The binder covers a largely helical face of a DUF3437 domain-containing protein from Opisthokonta, where aromatic and aliphatic side chains lie among charged ones. It is a nanobody, numbered sequentially along its chain, as is the target. Every structure and binding outcome here is computed, not measured.

Target: MFQKRFYEWSRESDERIRHAGVLALSAIVLAYPYSVPSFLPEVLMQLCPHTSDKQPMQGTAKKALSEFKRTHQDSWHEHKMQFSEDQLSILTDLLVSPNYYV

Starting nanobody: QVQLVESGGGLVQAGGSLRLSCAASGLTVSDSLLGWFRQAPGKEREFVAAILYTSLTAYADSVKGRFTISRDNSKNTQYLQMNSLKPEDTAVYYCAAVSLEPDDDDSSSYYWGQGTQVTVSS

Here is the predicted structure of the unmutated complex.
């Protein structure tokens, strides 16, 4: 799956490569503002750890998750059905954090 | 004022080849993550290929072995070489780019082309 390559980049110790991986994962999330294809929950799970990464990875990940919340909120009751309970727990904790709204 | 201008789309018979080009201005491809997405009528948008400034690449499974993404830094242009085309490859193809150079607020902006139609007849 193409996100495996982007995930590999996002785990690199080289910060420019890691940022590129985070940008690529973020681009996938942003490409589906009104739908949740079957691969998207895992892409979101791969992106989430970078909200605690150093800049610019942290800002990149937080911006993408904030935009995901904004565009999916009106249909969330349907969209959340694509996620497992564990994935929802992680995502909900991150999306209600005040740090995403500042 | 970043612009991405796609060209090279058209009609081709199955088994044929096309090369898409995406010329950038206002953004330097040698400092960027570059890529292509496509969208067929009635279908969701689909990732196709990406190339990093280090020349690391990623491809969708449906195009691996048939499509090759590349860039030419001297022309500030990225390319998608599409070989062994199938009717299933029919779509509007969009190039994308994001600069890895930090801006003042430590964020990056994504840029998209207008799209170019590729039609593969059986």
């Amino acid at each position: 799956m193409f996100q495996k390559r982007f995930y590999e980049w996002s785990r690199e110790s080289d910060e420019r490569i890691r940022h590129a991986g985070v940008l690529a994962l973020s681009a996938i999330v942003l490409a589906y503002p009104y739908s949740v294809p079957s691969f998207l929950p895992e892409v979101l799970m791969q992106l989430c750890p970078h909200t605690s990464d150093k800049q610019p990875m942290q800002g990149t990940a937080k911006k993408a998750l904030s935009e995901f919340k904004r565009t999916h909120q009106d249909s969330w009751h349907e969209h959340k059905m694509q996620f497992s309970e564990d994935q929802l727990s992680i995502l909900t904790d991150l999306l209600v954090s005040p740090n995403y709204y500042v | 004022q970043v612009q991405l201008v796609e060209s090279g789309g058209g009609l081709v018979q199955a088994g044929g080849s096309l090369r898409l080009s995406c010329a950038a201005s206002g953004l330097t491809v040698s400092d960027s993550l570059l890529g292509w997405f496509r969208q067929a009528p009635g279908k969701e948008r689909e990732f196709v290929a990406a190339i990093l400034y280090t020349s690391l690449t990623a491809y969708a499974d449906s195009v691996k072995g048939r499509f090759t993404i590349s860039r030419d830094n001297s022309k500030n242009t990225q390319y998608l070489q599409m070989n062994s085309l199938k009717p299933e490859d029919t779509a509007v193809y969009y190039c994308a780019a994001v600069s890895l150079e930090p801006d003042d607020d430590d964020s990056s902006s994504y840029y998209w082309g207008q799209g170019t139609q590729v039609t593969v007849s059986s």

All mutations are in the binder. Each variant is built on and compared with the reference, the best design up to that point.

## Variant 1

Binder Ala58 in CDR2 rests on target Arg5 and Phe6, while Tyr110 in CDR3 lies across target Leu23, Ser26, Ala27 and Leu30, hydrogen-bonding to the Leu23 backbone. Is p.Ala58Ile with p.Tyr110Met worth pursuing?

Prediction: No, it binds far worse, with no reliable placement on the target. Methionine cannot supply tyrosine's hydroxyl and branched isoleucine may fit poorly, but neither is tested alone.

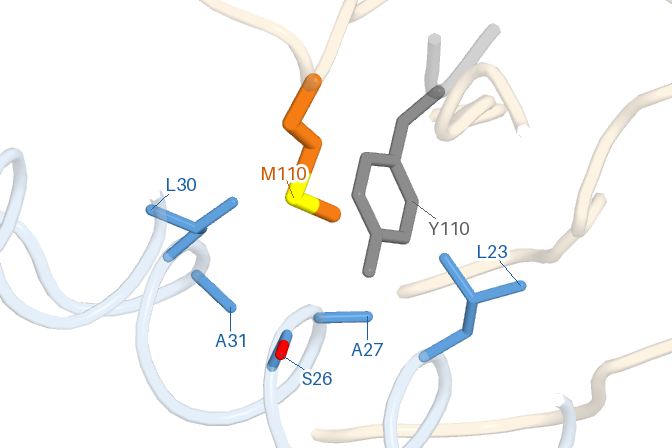
Close-up of p.Tyr110Met by target Leu23, Ala27 and Leu30, with the old side chain gray, the new one orange and target residues blue. Dashes in these pictures mark polar contacts in a single prediction; the description keeps to bonds found in a majority of the models.

## Variant 2

Binder Leu52 (CDR2) contacts target Trp9, Ile17 and Ala20. In CDR3, Val98 meets target Leu23, and Ser108 grazes His19, Leu23 and Lys63. What do p.Leu52Tyr, p.Val98Ile, p.Ser108Asn and p.Tyr110Asn do to binding?

Prediction: They weaken it greatly, leaving the docking uncertain. Small, polar asparagine plausibly covers the target's leucines poorly.

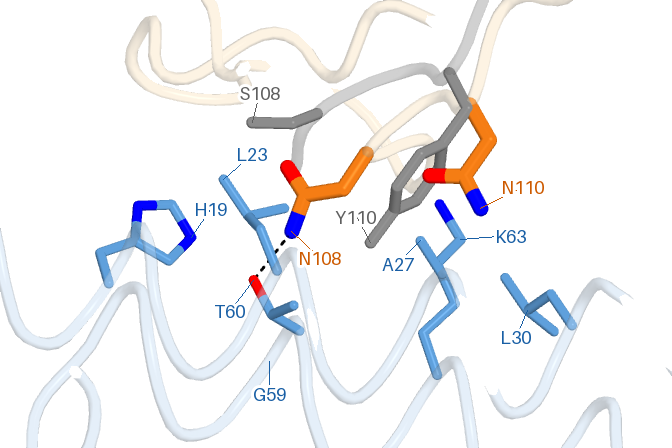
p.Tyr110Asn and p.Ser108Asn near target Leu23, Leu30 and Lys63.

## Variant 3

Binder Leu33 (CDR1) sits against target Trp9, Leu23 and Ala24; Thr54 (CDR2) skims target Ile17, and Ser107 (CDR3) has no stable contact. Do p.Leu33Arg, p.Thr54Met, p.Val98Ile and p.Ser107Gln give the target a stronger partner?

Prediction: No, a much weaker one, without a dependable bound structure. Placing arginine's charge in a nonpolar patch is one likely cost.

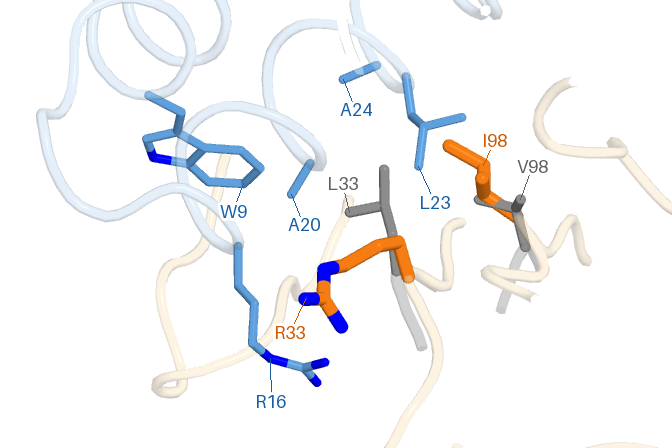
p.Leu33Arg and p.Val98Ile, laid onto the earlier pose, by target Trp9, Leu23 and Ala24.

## Variant 4

Binder Thr57 (CDR2) makes a backbone hydrogen bond to target Arg5, and Leu100 (CDR3) touches target Ala20 and Leu23. With p.Leu33Gln, p.Thr57Asp, p.Leu100Ile and p.Tyr110Trp, does the binder hold on differently?

Prediction: Yes, it loses much of its hold. The binder shifts: its Gln33 bonds to the target's Ala20 backbone, but the Arg5 bond disappears and Ile100 only grazes target His19. Binder Trp110 keeps just target Leu23 and Ala27. Thinner nonpolar packing may explain the decline.

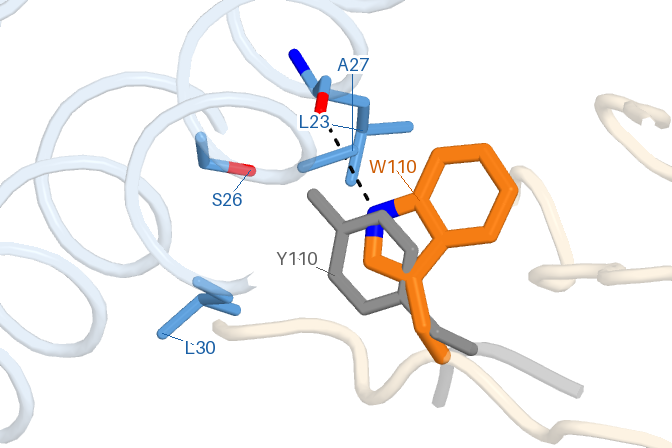
p.Tyr110Trp beside target Leu23, Ser26, Ala27 and Leu30.

## Variant 5

Binder Tyr53 (CDR2) leans on and hydrogen-bonds to target Arg16, and Ala58 adjoins target Phe6. Is p.Tyr53Glu with p.Ala58Phe worth pursuing?

Prediction: No, it binds far worse, and no convincing complex emerges. Glutamate might pair with arginine but sacrifices the ring's surface, while phenylalanine may crowd position 58.

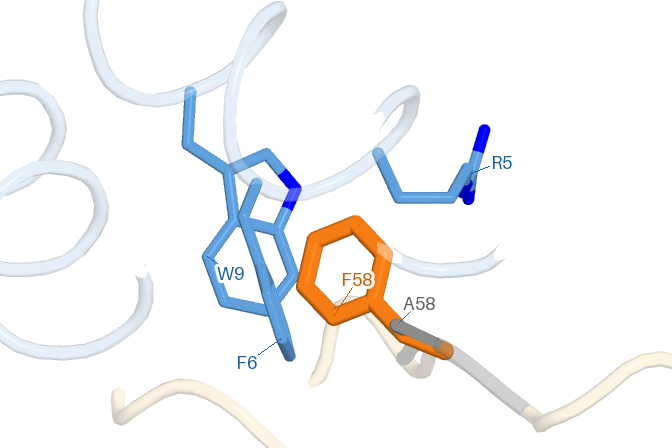
p.Ala58Phe, laid onto the earlier pose, by target Arg5, Phe6 and Trp9.

## Variant 6

Binder Leu100 and Tyr110 both touch target Leu23. What do p.Leu100Asp and p.Tyr110Leu do to binding?

Prediction: They strengthen it, and this variant becomes the reference. Binder Asp100 hydrogen-bonds to target His19, while Leu110 settles on target Leu30 and Ala31. Binder Glu44 and Tyr53 gain bonds to target Ser35 and the Ala20 backbone, respectively. The pair seems to match polar and nonpolar neighbors better, though the credit cannot be divided.

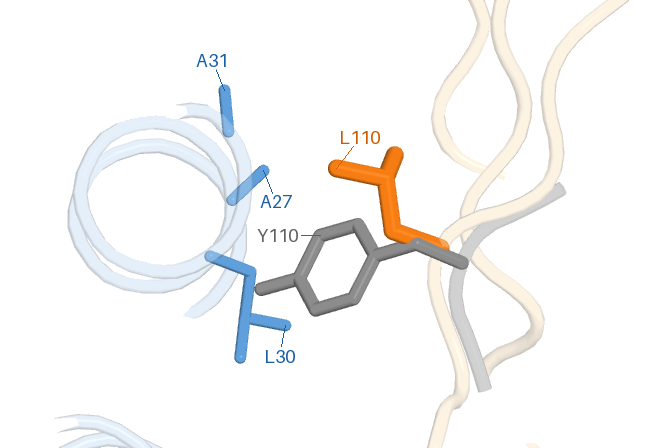
p.Tyr110Leu by target Ala27, Leu30 and Ala31, with the old binder laid onto the new pose.

## Variant 7

Binder Leu56 (CDR2) nestles against target Trp9 and Ile17. Does p.Leu56Trp make a stronger partner?

Prediction: No, a far weaker one, whose position is unresolved. This lone mutation suggests that the site fits leucine but cannot accommodate a large, rigid ring.

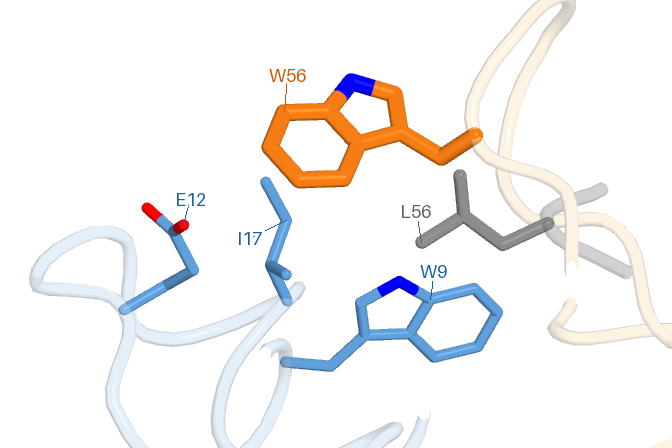
p.Leu56Trp near target Trp9, Glu12 and Ile17.

## Variant 8

Binder Leu52 now touches target Trp9 and Ala20. If we swap in p.Leu52Pro, does the hold change?

Prediction: Not really, so the reference stays. Proline keeps both partners, and binder Asp100 gains a salt bridge to target Lys63. Leucine's full length appears unnecessary here.

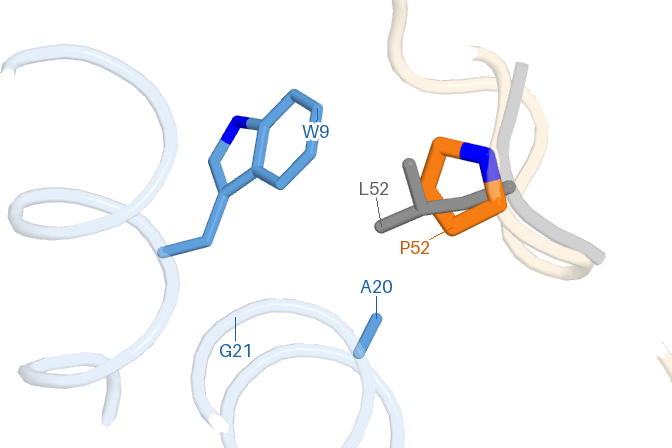
p.Leu52Pro beside target Trp9, Ala20 and Gly21.

## Variant 9

Binder Ala50 (CDR2) touches target Phe6, and Tyr53 bonds to target His19 and Ala20. Binder Ser109 (CDR3) skims target Leu30 and Lys63, while Leu110 covers Leu30 and Ala31. Are p.Ala50Leu, p.Tyr53Leu, p.Ser109Glu and p.Leu110Met worth pursuing together?

Prediction: No, binding is far worse and the docking unreliable. Crowding at position 50 or lost reach at 53 could contribute.

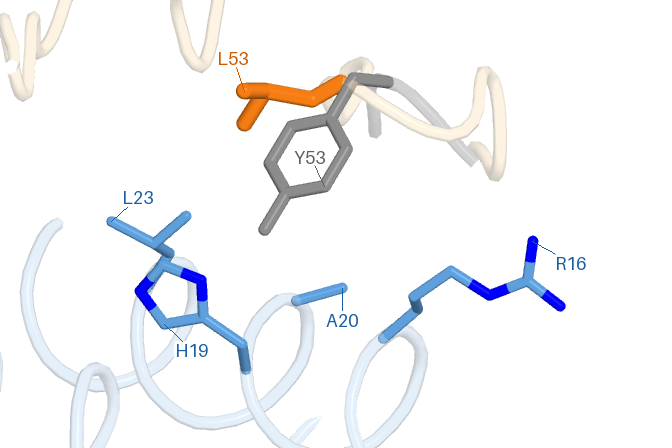
p.Tyr53Leu by target Arg16, His19, Ala20 and Leu23.

## Variant 10

Binder Ser108 in CDR3 has no lasting target contact in the reference. What does p.Ser108Ile do to binding?

Prediction: It strengthens binding and is carried forward. Isoleucine reaches target Leu30, Lys63 and Ala64, probably burying nonpolar surface that serine left open, including lysine's hydrocarbon stem. Binder Asp100 trades target His19 and Leu23 for a salt bridge with Lys63.

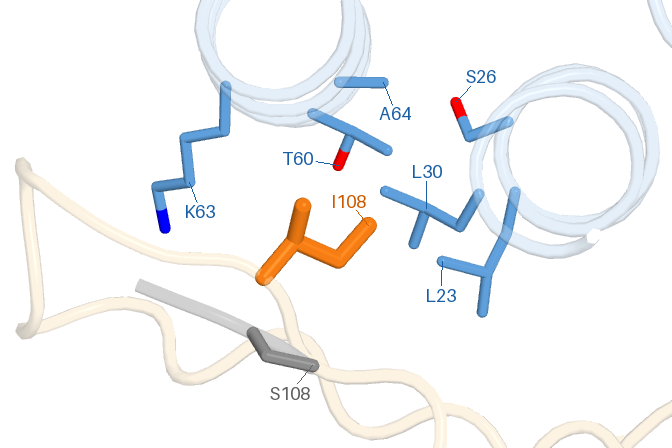
p.Ser108Ile among target Leu30, Lys63 and Ala64, with the old binder laid onto the new pose.

## Variant 11

Binder Thr54 touches target Arg16, Val98 meets target Leu23 and Ala27, Ser107 grazes target Lys63, and Leu110 covers target Leu30 and Ala31. Do p.Thr54Ile, p.Val98Gly, p.Ser107Gly and p.Leu110Ala make a stronger partner?

Prediction: No, a much weaker one. Binder Ile54 adds target Ile17 and Ala20, but Gly98 loses contact and Ala110 scarcely reaches target Leu30. Stripping CDR3 side chains likely outweighs the added packing.

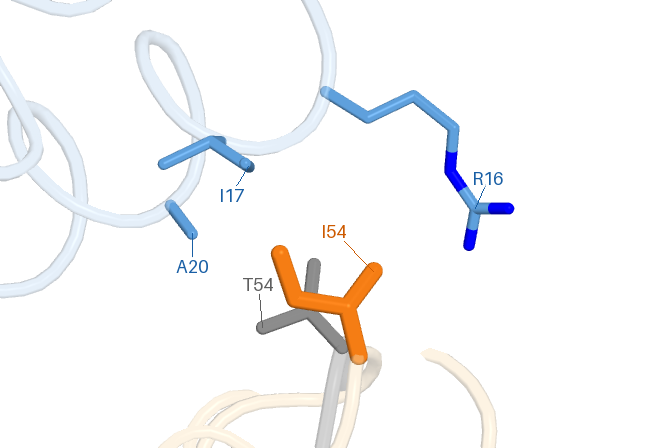
p.Thr54Ile beside target Arg16, Ile17 and Ala20.

## Variant 12

Binder Leu33 meets target Leu23 and Ala24, Tyr53 bonds to target His19 and Ala20, and Ala58 touches target Phe6 and Trp9. The backbone of binder Glu101 (CDR3) bonds to target Lys63. Do p.Leu33Trp, p.Tyr53Met, p.Ala58Leu and p.Glu101Tyr change the hold?

Prediction: Not really, and the reference stands. Binder Trp33 adds target Phe6 and Ala27, and Leu58 adds target Phe2 and Arg5. The hydrogen bonds from positions 53 and 101 vanish, perhaps cancelling those gains.

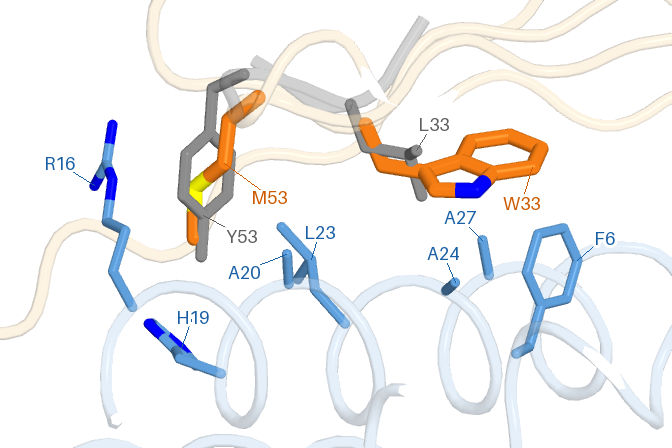
p.Tyr53Met and p.Leu33Trp around target Phe6, His19, Ala20 and Leu23.

## Variant 13

Binder Ser32 (CDR1) has no regular partner, Leu52 touches target Trp9 and Ala20, Tyr53 spans target Arg16, His19, Ala20 and Leu23, and Glu101 bonds to target Lys63. Are p.Ser32Tyr, p.Leu52Ser, p.Tyr53Trp and p.Glu101Asp worth pursuing together?

Prediction: Yes, the variant binds better and becomes the reference. Binder Trp53 covers target His19, Ala20 and Leu23 and bonds to the Arg16 backbone. Binder Ser52 retains target Trp9, Asp101 just brushes target Lys63, and the binder's Tyr32 stays unengaged. A smaller residue at 52 may make room for the broad ring at 53, though no mutation is isolated.

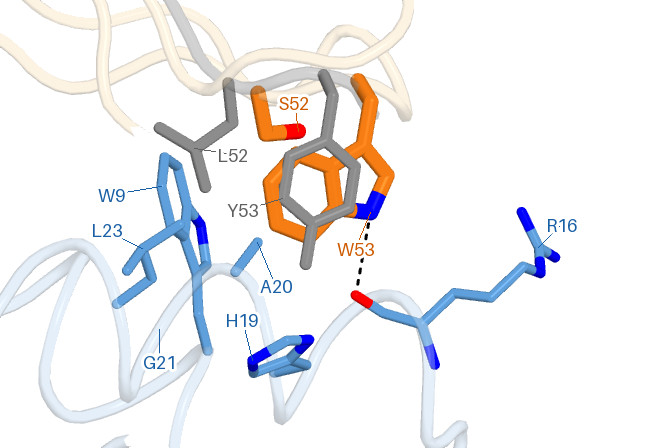
p.Tyr53Trp and p.Leu52Ser by target Trp9, Arg16, His19 and Ala20.

## Variant 14

Binder Ser99 (CDR3) skims target Leu23, and Leu110 rests on target Leu30. What do p.Ser99Ile and p.Leu110Val do to binding?

Prediction: Nothing notable, so neither is kept. Binder Ile99 remains peripheral, Val110 hardly reaches target Leu30, and framework Trp112 leaves target Ala31. Those losses appear tolerable.

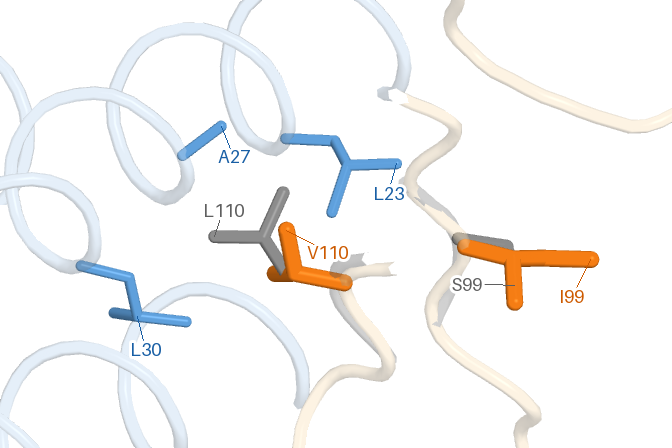
p.Leu110Val and p.Ser99Ile near target Leu23, Ala27 and Leu30.

## Variant 15

Binder Thr54 touches target Arg16, and Ala58 meets target Gln3, Arg5, Phe6 and Trp9. Binder Tyr59 (CDR2) bonds through its backbone to target Gln3, while Asp105 (CDR3) grazes target Lys63. Do p.Thr54Ile, p.Ala58Leu, p.Tyr59Asp and p.Asp105Gln make a stronger partner?

Prediction: No, a far weaker one. Binder Ile54 gains target Ile17, but positions 47, 58 and 59 all lose target Gln3, and binder Lys64 approaches the like-charged target Arg5. Disruption of this edge is a plausible cause; Leu58 was tolerated in variant 12.

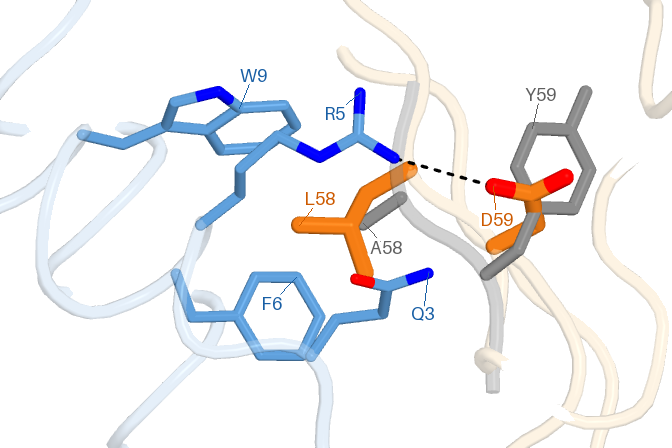
p.Ala58Leu and p.Tyr59Asp by target Gln3, Arg5, Phe6 and Trp9.

## Variant 16

Binder Thr54 lies against target Arg16, and Leu110 against target Leu30. With p.Thr54Trp and p.Leu110Tyr, does the binder hold on differently?

Prediction: Yes, it loses hold, and both are dropped. Binder Tyr110 gains a bond to the target's Ala27 backbone, and Trp54 still touches target Arg16. However, binder Trp53 loses its Arg16 bond and His19 contact, possibly displaced by its bulkier neighbor.

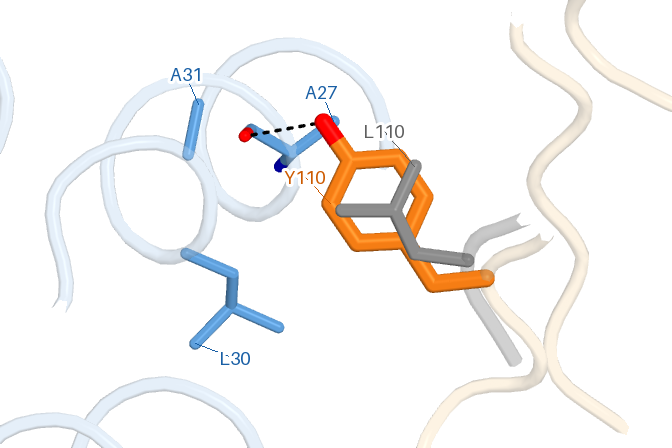
p.Leu110Tyr beside target Ala27, Leu30 and Ala31.

## What the predictions favor

Variant 13 is the best overall, with a confidently modelled interface and far better predicted binding than the start. It carries p.Ser32Tyr, p.Leu52Ser, p.Tyr53Trp, p.Leu100Asp, p.Glu101Asp, p.Ser108Ile and p.Tyr110Leu.

Final nanobody: QVQLVESGGGLVQAGGSLRLSCAASGLTVSDYLLGWFRQAPGKEREFVAAISWTSLTAYADSVKGRFTISRDNSKNTQYLQMNSLKPEDTAVYYCAAVSDDPDDDDSISLYWGQGTQVTVSS

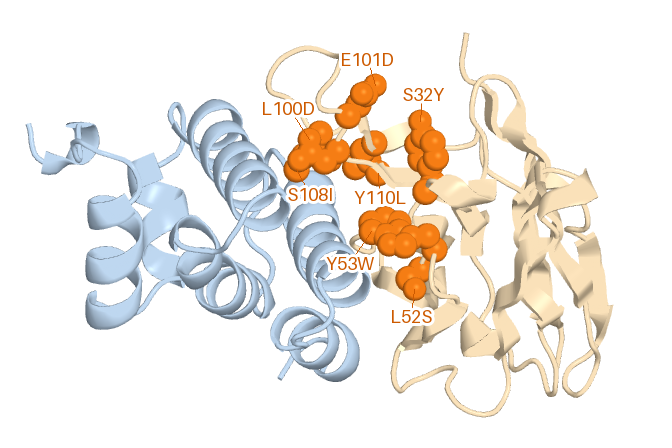
The final complex, with the target pale blue, the binder pale orange and side chains that differ from the start as orange spheres.

The predictions favor nonpolar cover for the target's central helix, supplied by binder Leu33, Val98, Leu110 and framework Phe37 and Phe47. Binder Ile108, the only gain isolated to one mutation, extends that cover to target Lys63 and Ala64. Beside it, acidic binder Asp100 pairs with target Lys63 and bonds to Thr60.

In CDR2, they favor tryptophan at 53 over target His19, Ala20 and Leu23, a compact residue at 52, and leucine at 56 against target Trp9. The backbone bonds from binder positions 57 and 59 to target Arg5 and Gln3 appear worth preserving.

The clearest thing to avoid is tryptophan at binder position 56. Polar residues at 33, larger ones at 54, and trimming 98 and 110 to glycine and alanine also accompany predicted losses, though only in combination with other mutations.